Side-chain variants of a minibinder against a Flavobacterium lipocalin family protein

The target was a lipocalin family protein from Flavobacterium sp., possibly a single domain of it. Its site spanned several strands and adjoining loops, with aromatic and aliphatic side chains interspersed among acidic ones.

Target sequence: MKKIITLFVLVAMSLSFSYCSDDDNDSTAVTEAGIAKKWYYVSYEVNGQTIPYENSDCARDYIKFISGGTFEEYLVMSCDPLVAETVNGTWSLSGNIITLTFEGDDATSATISSLTETTMQATDQWDFDDNGTEETVKINFSTQ

Starting binder, 63 residues: QRGPPYRNLLKIKALRDYVLENSDDPELRREARRLLEEAEKVPDHEYKDILKRQQALVKRARQ

Predicted complex (target, then binder):
Amino acid sequence: MKKIITLFVLVAMSLSFSYCSDDDNDSTAVTEAGIAKKWYYVSYEVNGQTIPYENSDCARDYIKFISGGTFEEYLVMSCDPLVAETVNGTWSLSGNIITLTFEGDDATSATISSLTETTMQATDQWDFDDNGTEETVKINFSTQ
Amino acid sequence: QRGPPYRNLLKIKALRDYVLENSDDPELRREARRLLEEAEKVPDHEYKDILKRQQALVKRARQ
Repeated sequence: MKKIITLFVLVAMSLSFSYCSDDDNDSTAVTEAGIAKKWYYVSYEVNGQTIPYENSDCARDYIKFISGGTFEEYLVMSCDPLVAETVNGTWSLSGNIITLTFEGDDATSATISSLTETTMQATDQWDFDDNGTEETVKINFSTQ
Repeated sequence: QRGPPYRNLLKIKALRDYVLENSDDPELRREARRLLEEAEKVPDHEYKDILKRQQALVKRARQ
């Protein structure tokens, strides 16, 4: 079920990351130019824990946002035999809300809660524990 | 929808498709389908084992 499986299915309800007065944030403004890069999956943050993203031994999974509103997601399923796929789709940005439409799926949205030249964090609601209750999940990406 | 890493579920689906595309062995094809059904019903911490088992079927299907 592609449309439910994507991490971006969780629609952001609150942009609650709210340090109006906290000057330690090194984020830049969320812009299409800043997002249009190749982003490797790094980790998830949920329930006070950071969970490393599990890559294969042979390659890293990533999502590449392309100027003009397309993206390519590269996933390695197996290293021996090598089985990998590119998943295509479209994206748009409205404020700090990114909307993704994976090919063949319904659109999904998330909040870009942090963006620097080399890192990105997307935040959404997700049933992480598979217990019927959604919790806030942060997905950390890096260009490196 | 599953918790992280739900990319494992996507990978399990893709590997099932690989078995169906690369093997006519009905037992391999049935097992690949069954592993996906199992993955759709299990908590996040059990996906890694299922992914490994699906990868083993893919290796056999490649032969």

Every structure and binding effect described here was computed rather than measured.

At the start, the binder's N-terminal loop lay against target Tyr44, Trp126 and Phe128. Helix 1 ran across target Leu75, Met77 and Val83, and helix 3 met target Ser78, Asp80 and Pro81. Each round edited the incumbent, the best design up to that point.

In round 1, with p.Gly3Pro/p.Tyr6Phe in place, predicted binding stayed level. Binder position 3 traded a backbone hydrogen bond with target Asp127 for packing on Trp126. Binder Tyr6 had hydrogen-bonded to the target backbone from Ile5 to Phe8, whereas phenylalanine, lacking the hydroxyl, lay against target Tyr44, Trp126 and Phe128 in a shifted pose. Gains and losses may have cancelled, and the start remained the incumbent.

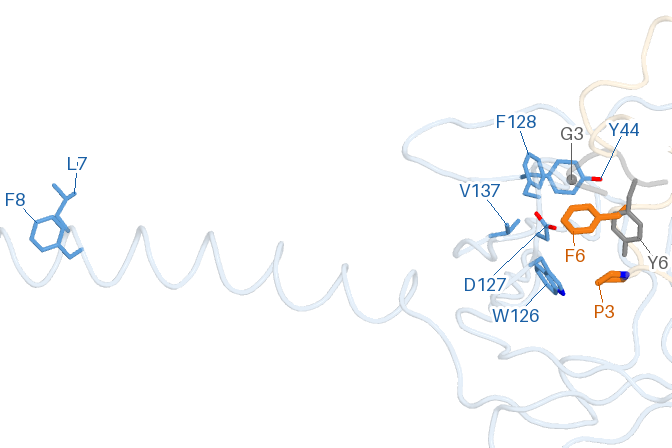
The p.Gly3Pro/p.Tyr6Phe edits, old side chains gray and new ones orange, with target residues including Tyr44, Trp126, Asp127 and Phe128 in blue. Throughout, dashed lines are the polar contacts of just the one model drawn; the discussion ignores those that don't recur across predictions.

In round 2, p.Tyr6Ile made computed binding no different. The binder moved, and isoleucine kept neither the tyrosine's hydrogen bonds nor its packing on target Trp126, suggesting that those contacts contributed little.

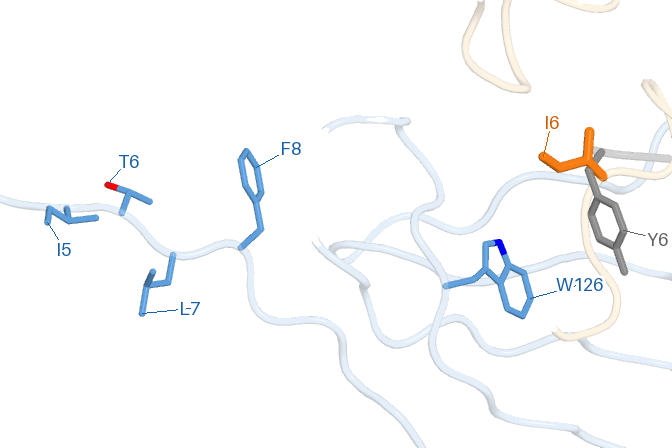
The p.Tyr6Ile edit with target Ile5 to Phe8 and Trp126.

In silico, the affinity of round 3's p.Lys11Ile/p.Arg62Phe variant declined sharply relative to the incumbent. Binder Lys11, in helix 1, had formed a salt bridge with target Asp61 and a hydrogen bond to the Val76 backbone. Isoleucine retained only the packing on target Met77, and the pose changed. Binder position 62 still rested on target Pro81, so the missing amine was the likelier cause, though the edits were not separated.

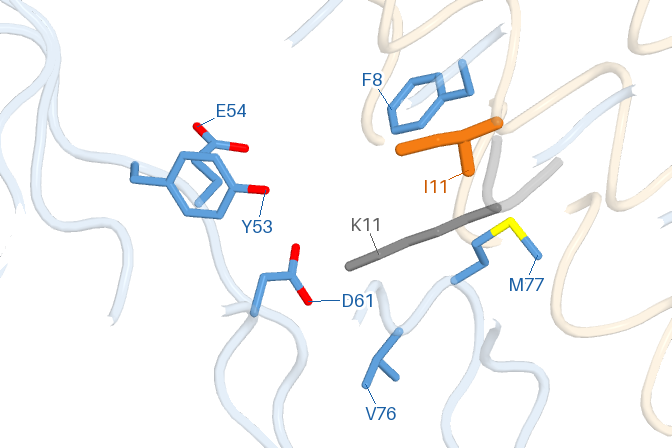
The p.Lys11Ile edit with target Asp61, Val76 and Met77.

The p.Ala14Val/p.Val42Ile variant of round 4 was predicted to bind more strongly than the incumbent, and replaced it. In helix 1, binder Val14 kept alanine's contact with target Met77 and also reached Glu85. In the loop, binder Ile42 just grazed target Asp130, where valine had had no lasting partner. The pose adjusted, bringing binder Pro43 onto target Asp129 and binder His45 onto target Phe128. Fuller packing plausibly helped, but neither edit could be credited alone.

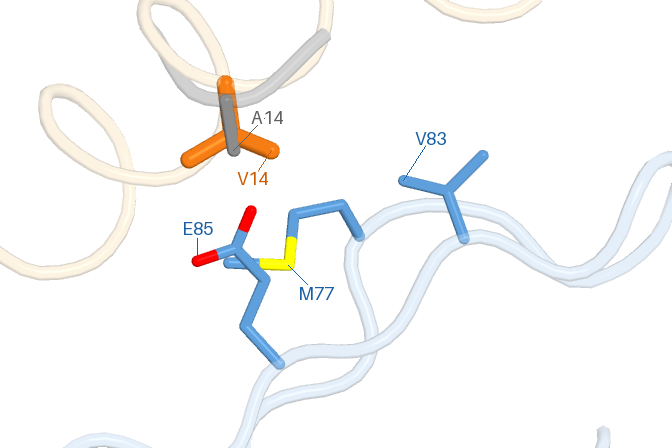
The p.Ala14Val edit with target Met77, Val83 and Glu85.

When p.Tyr6Glu/p.Val58Trp went into the binder in round 5, expected affinity fell steeply. Binder Tyr6 had rested on target Trp126, and binder Val58 on target Pro81. The variant could not be placed reliably, so charge repulsion from glutamate and crowding by tryptophan remained conjectures.

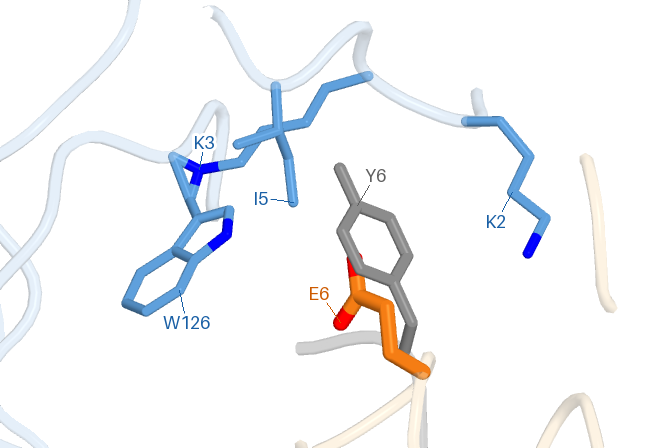
The p.Tyr6Glu edit, overlaid on the earlier design's pose, with target Lys2, Lys3, Ile5 and Trp126.

The computed verdict on p.Lys11Glu/p.Leu15Glu in round 6 was much worse binding. Both glutamates still touched target Met77, but binder position 11 lost target Asp61 and Val76, and position 15 lost target Val83. Binder Arg7 took over the lysine's polar partners at the expense of its salt bridge to target Glu73. Carboxylates probably suited neither the acidic spot nor the nonpolar patch beside it.

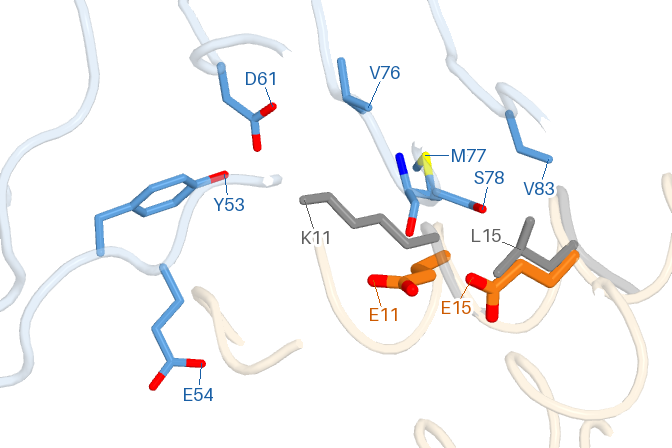
The p.Lys11Glu/p.Leu15Glu edits with target Asp61, Val76, Met77 and Val83.

With p.Leu10Val in place in round 7, modelled binding held level. Either side chain at this helix 1 position only brushed target Leu75, which may explain why shortening it was tolerated.

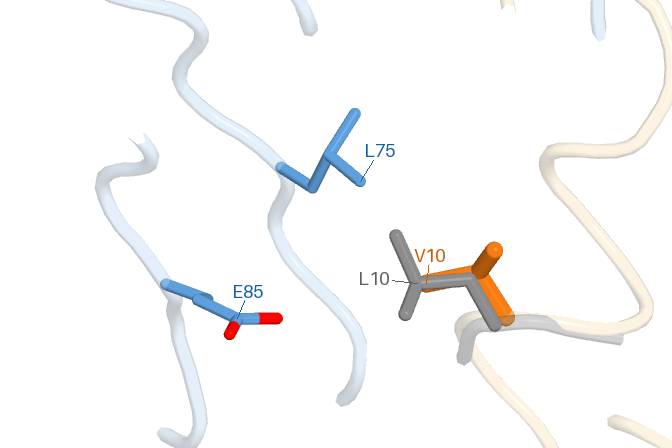
The p.Leu10Val edit with target Leu75 and Glu85.

In round 8, p.Leu9Phe/p.Leu15Val made predicted binding weaker. Binder position 9 had no persistent contact before or after. Binder Val15 kept target Met77 but no longer reached Val83, and in the altered pose binder Tyr18 left target Pro81. Leucine's extra length seemed useful, although an indirect effect of the phenylalanine could not be excluded.

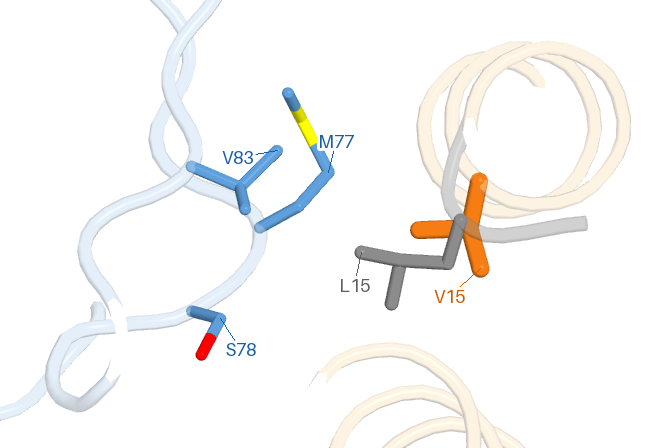
The p.Leu15Val edit with target Met77, Ser78 and Val83.

In silico, the affinity of round 9's p.Arg2Phe/p.Leu15Phe variant dropped far below the incumbent's. Binder Arg2 had lain on target Phe102, while its replacement entered a hydrophobic cluster including target Phe65, Leu100 and Phe141. Binder Phe15, however, lost target Met77 and Val83. The new burial apparently could not make up for the displaced pose and lost helix packing.

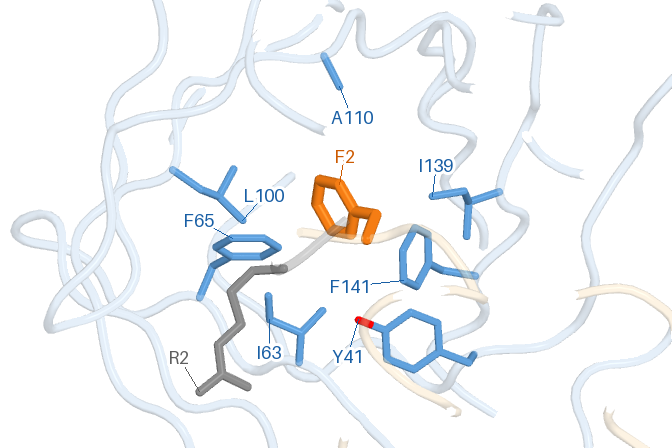
The p.Arg2Phe edit, with the old binder overlaid on the new pose, among target Phe65, Leu100, Ala110, Ile139 and Phe141.

The p.Arg7His/p.Lys11Met variant of round 10 was predicted to bind less strongly than the incumbent. In helix 1, binder His7 exchanged arginine's salt bridge to target Glu73 for hydrogen bonds to Tyr53 and Glu73. Binder Met11 preserved the packing on target Met77 but had no amine to offer Asp61 or the Val76 backbone, a loss reminiscent of round 3.

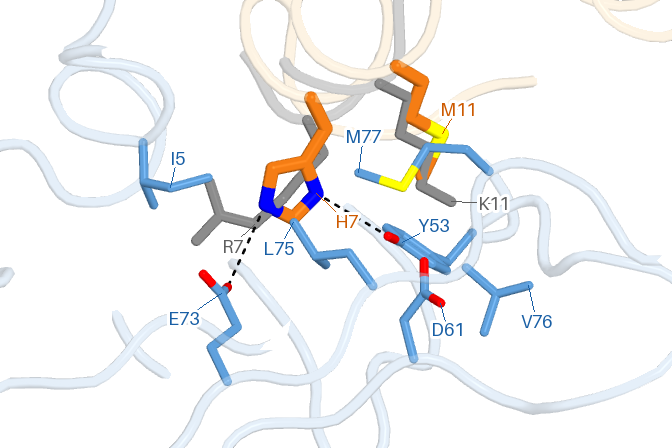
The p.Arg7His/p.Lys11Met edits with target Tyr53, Asp61, Glu73, Val76 and Met77.

When p.Arg2Ala/p.Arg7Leu was introduced in round 11, expected affinity held. The binder shifted, position 2 leaving target Phe102 and position 7 leaving target Glu73 and Leu75. Neither new side chain found a stable partner, and the contacts did not explain why this cost so little.

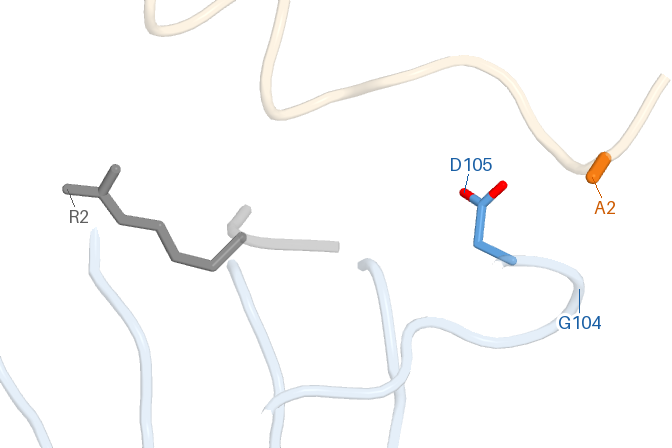
The p.Arg2Ala edit, with the old binder overlaid on the new pose, near target Gly104 and Asp105.

For p.His45Trp/p.Val58Arg in round 12, the computed verdict was worse binding. In the binder loop, Trp45 extended histidine's contact with target Phe128 to Tyr44, Val46, Ile51 and Val137. In helix 3, Arg58 swapped packing on target Pro81 for hydrogen bonds to Ser78 and the Cys79 backbone. Binder Leu15 meanwhile came away from target Met77 and Val83, which may have outweighed the additions.

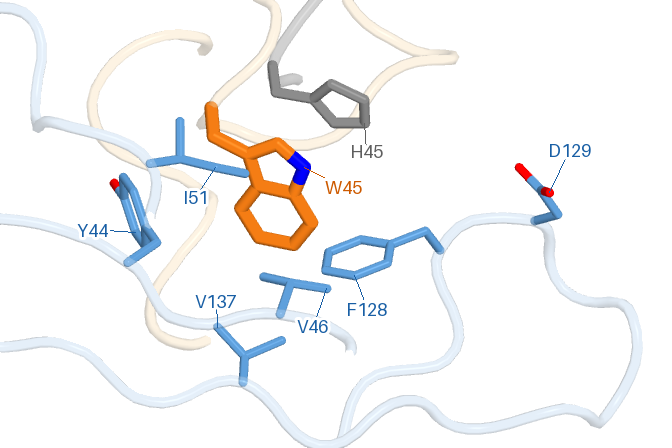
The p.His45Trp edit with target Tyr44, Val46, Ile51, Phe128 and Val137.

With p.Pro43Arg in place in round 13, predicted binding fell. This binder loop position moved from target Asp129 to Asp130, touching it without a salt bridge, and binder Pro4 lost its backbone hydrogen bond to target Tyr44 and its packing on Ile139. Proline's rigidity may have helped to hold the pose.

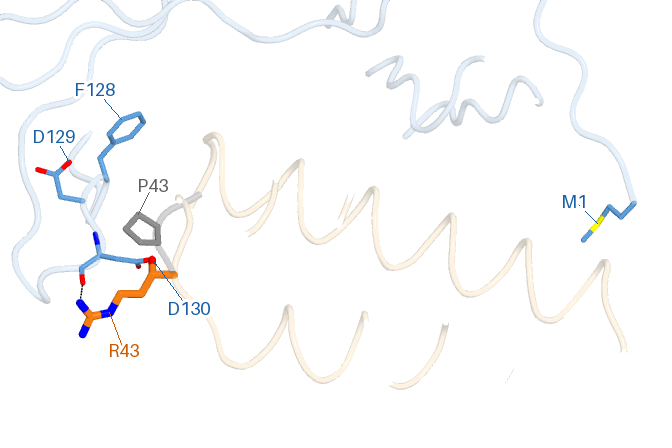
The p.Pro43Arg edit with target Phe128, Asp129 and Asp130.

In round 14, p.Arg7His made modelled binding stronger, and joined the round 4 edits in the incumbent. Arginine had paired with target Glu73 and leaned on Leu75. Histidine nestled among target Tyr41, Tyr53 and Leu75 while hydrogen-bonding to Tyr53 and Glu73, so a compact polar ring seemed to suit this partly aromatic pocket. The round 10 variant differed from this one only by p.Lys11Met, which identified that edit as the liability there.

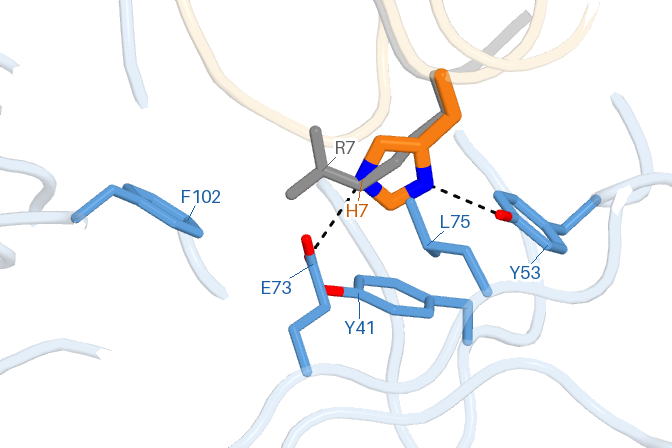
The p.Arg7His edit with target Tyr41, Tyr53, Glu73 and Leu75.

In silico, the affinity of round 15's p.Arg62Asn variant was on par with the new incumbent. This helix 3 position lost its salt bridge to target Asp80 but stayed against Pro81. Binder Lys59 also paired with target Asp80, perhaps making the arginine's charge redundant.

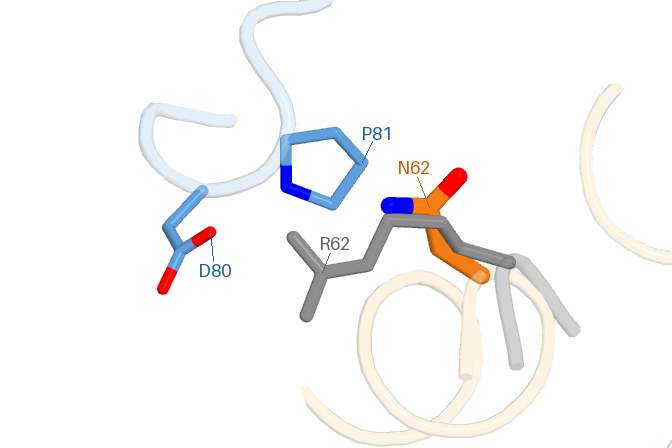
The p.Arg62Asn edit with target Asp80 and Pro81.

The p.His7Val variant of round 16 was predicted to bind less strongly than the incumbent. Valine merely skimmed target Leu7 and Tyr53, the hydrogen bonds to target Tyr53 and Glu73 disappeared, and the binder moved. This supported a role for the histidine ring's shape and polarity.

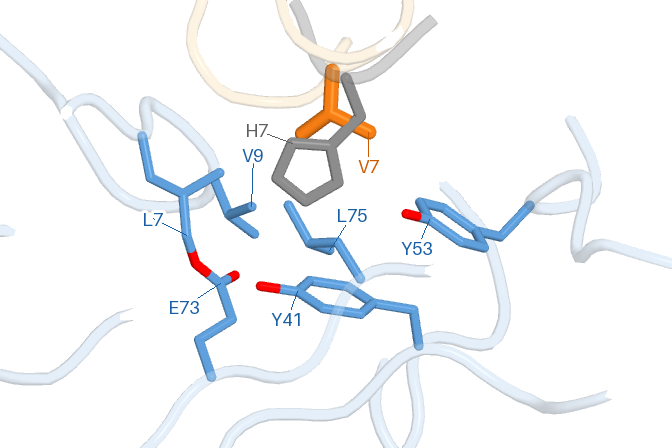
The p.His7Val edit with target Leu7, Tyr41, Tyr53, Glu73 and Leu75.

When p.Lys48Arg went into helix 3 in round 17, expected affinity held. Arginine kept lysine's packing on target Glu54 and added a salt bridge, whose benefit may have been offset by the cost of desolvating the charges.

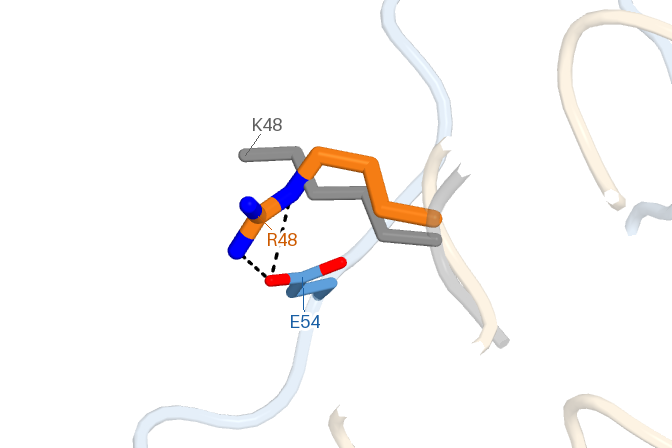
The p.Lys48Arg edit with target Glu54.

The computed verdict on p.Ile42Lys in round 18 was steady binding. Neither side chain at this binder loop position engaged the target consistently. That tolerance hinted, without proving it, that binder Val14 had mattered more in round 4.

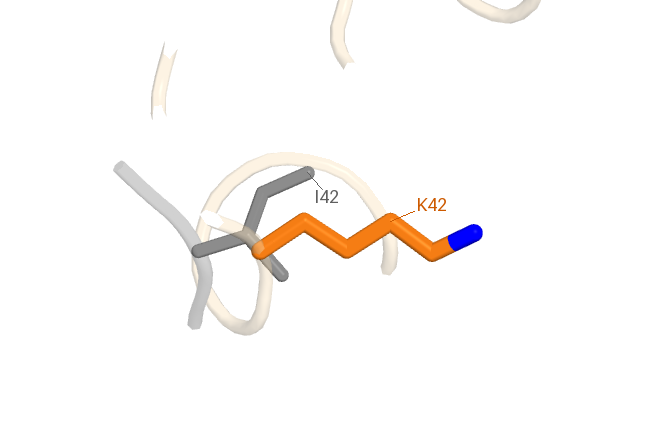
The p.Ile42Lys edit, with no target residue near enough to be drawn.

With p.His45Glu in place in round 19, predicted binding stayed level. In this incumbent, binder His45 had no persistent contact. Glutamate touched target Ile51, a pairing of charged and nonpolar groups that probably offered little.

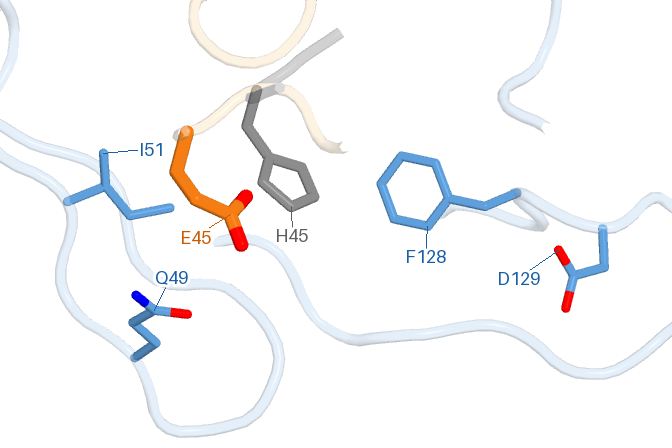
The p.His45Glu edit with target Gln49, Ile51, Phe128 and Asp129.

The best design overall was that of round 14, carrying p.Arg7His/p.Ala14Val/p.Val42Ile. Its predicted binding was far better than the start's, and its interface was modelled with confidence.

Final binder: QRGPPYHNLLKIKVLRDYVLENSDDPELRREARRLLEEAEKIPDHEYKDILKRQQALVKRARQ

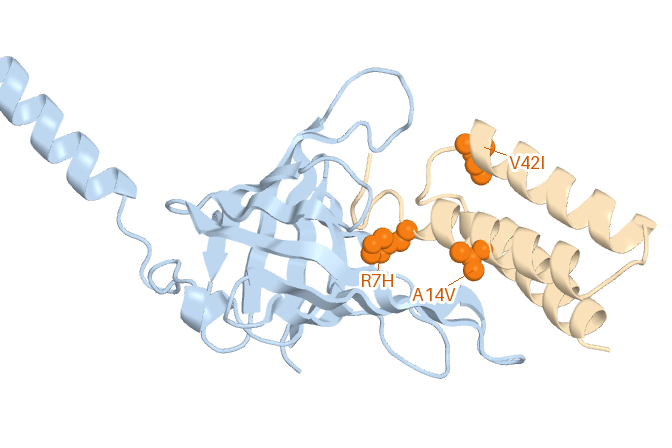
The whole final complex, target pale blue and binder pale orange, with side chains that differ from the start as orange spheres.

Taken together, the predictions favored an interface carried by helix 1. They preferred histidine at binder position 7, against target Tyr41, Tyr53, Glu73 and Leu75, and lysine at 11, for target Asp61 and the Val76 backbone. On the evidence of paired edits, they also favored valine at 14 and leucine at 15, covering target Met77 and its neighbors. Support came from binder Pro4 and Pro5 around target Tyr44, from binder Tyr18 and Val58 on target Pro81, and from proline at binder position 43. Binder positions 10, 42, 48 and 62 tolerated the single edits tried, as did 6 and 45. The predictions disfavored removing the amine at binder position 11 or replacing His7 with valine, along with variants bearing a charged, shorter or aromatic residue at 15 or a bulky one at 58. Large aromatics that gathered new contacts elsewhere brought no net predicted gain when binder position 15 left target Met77 and Val83.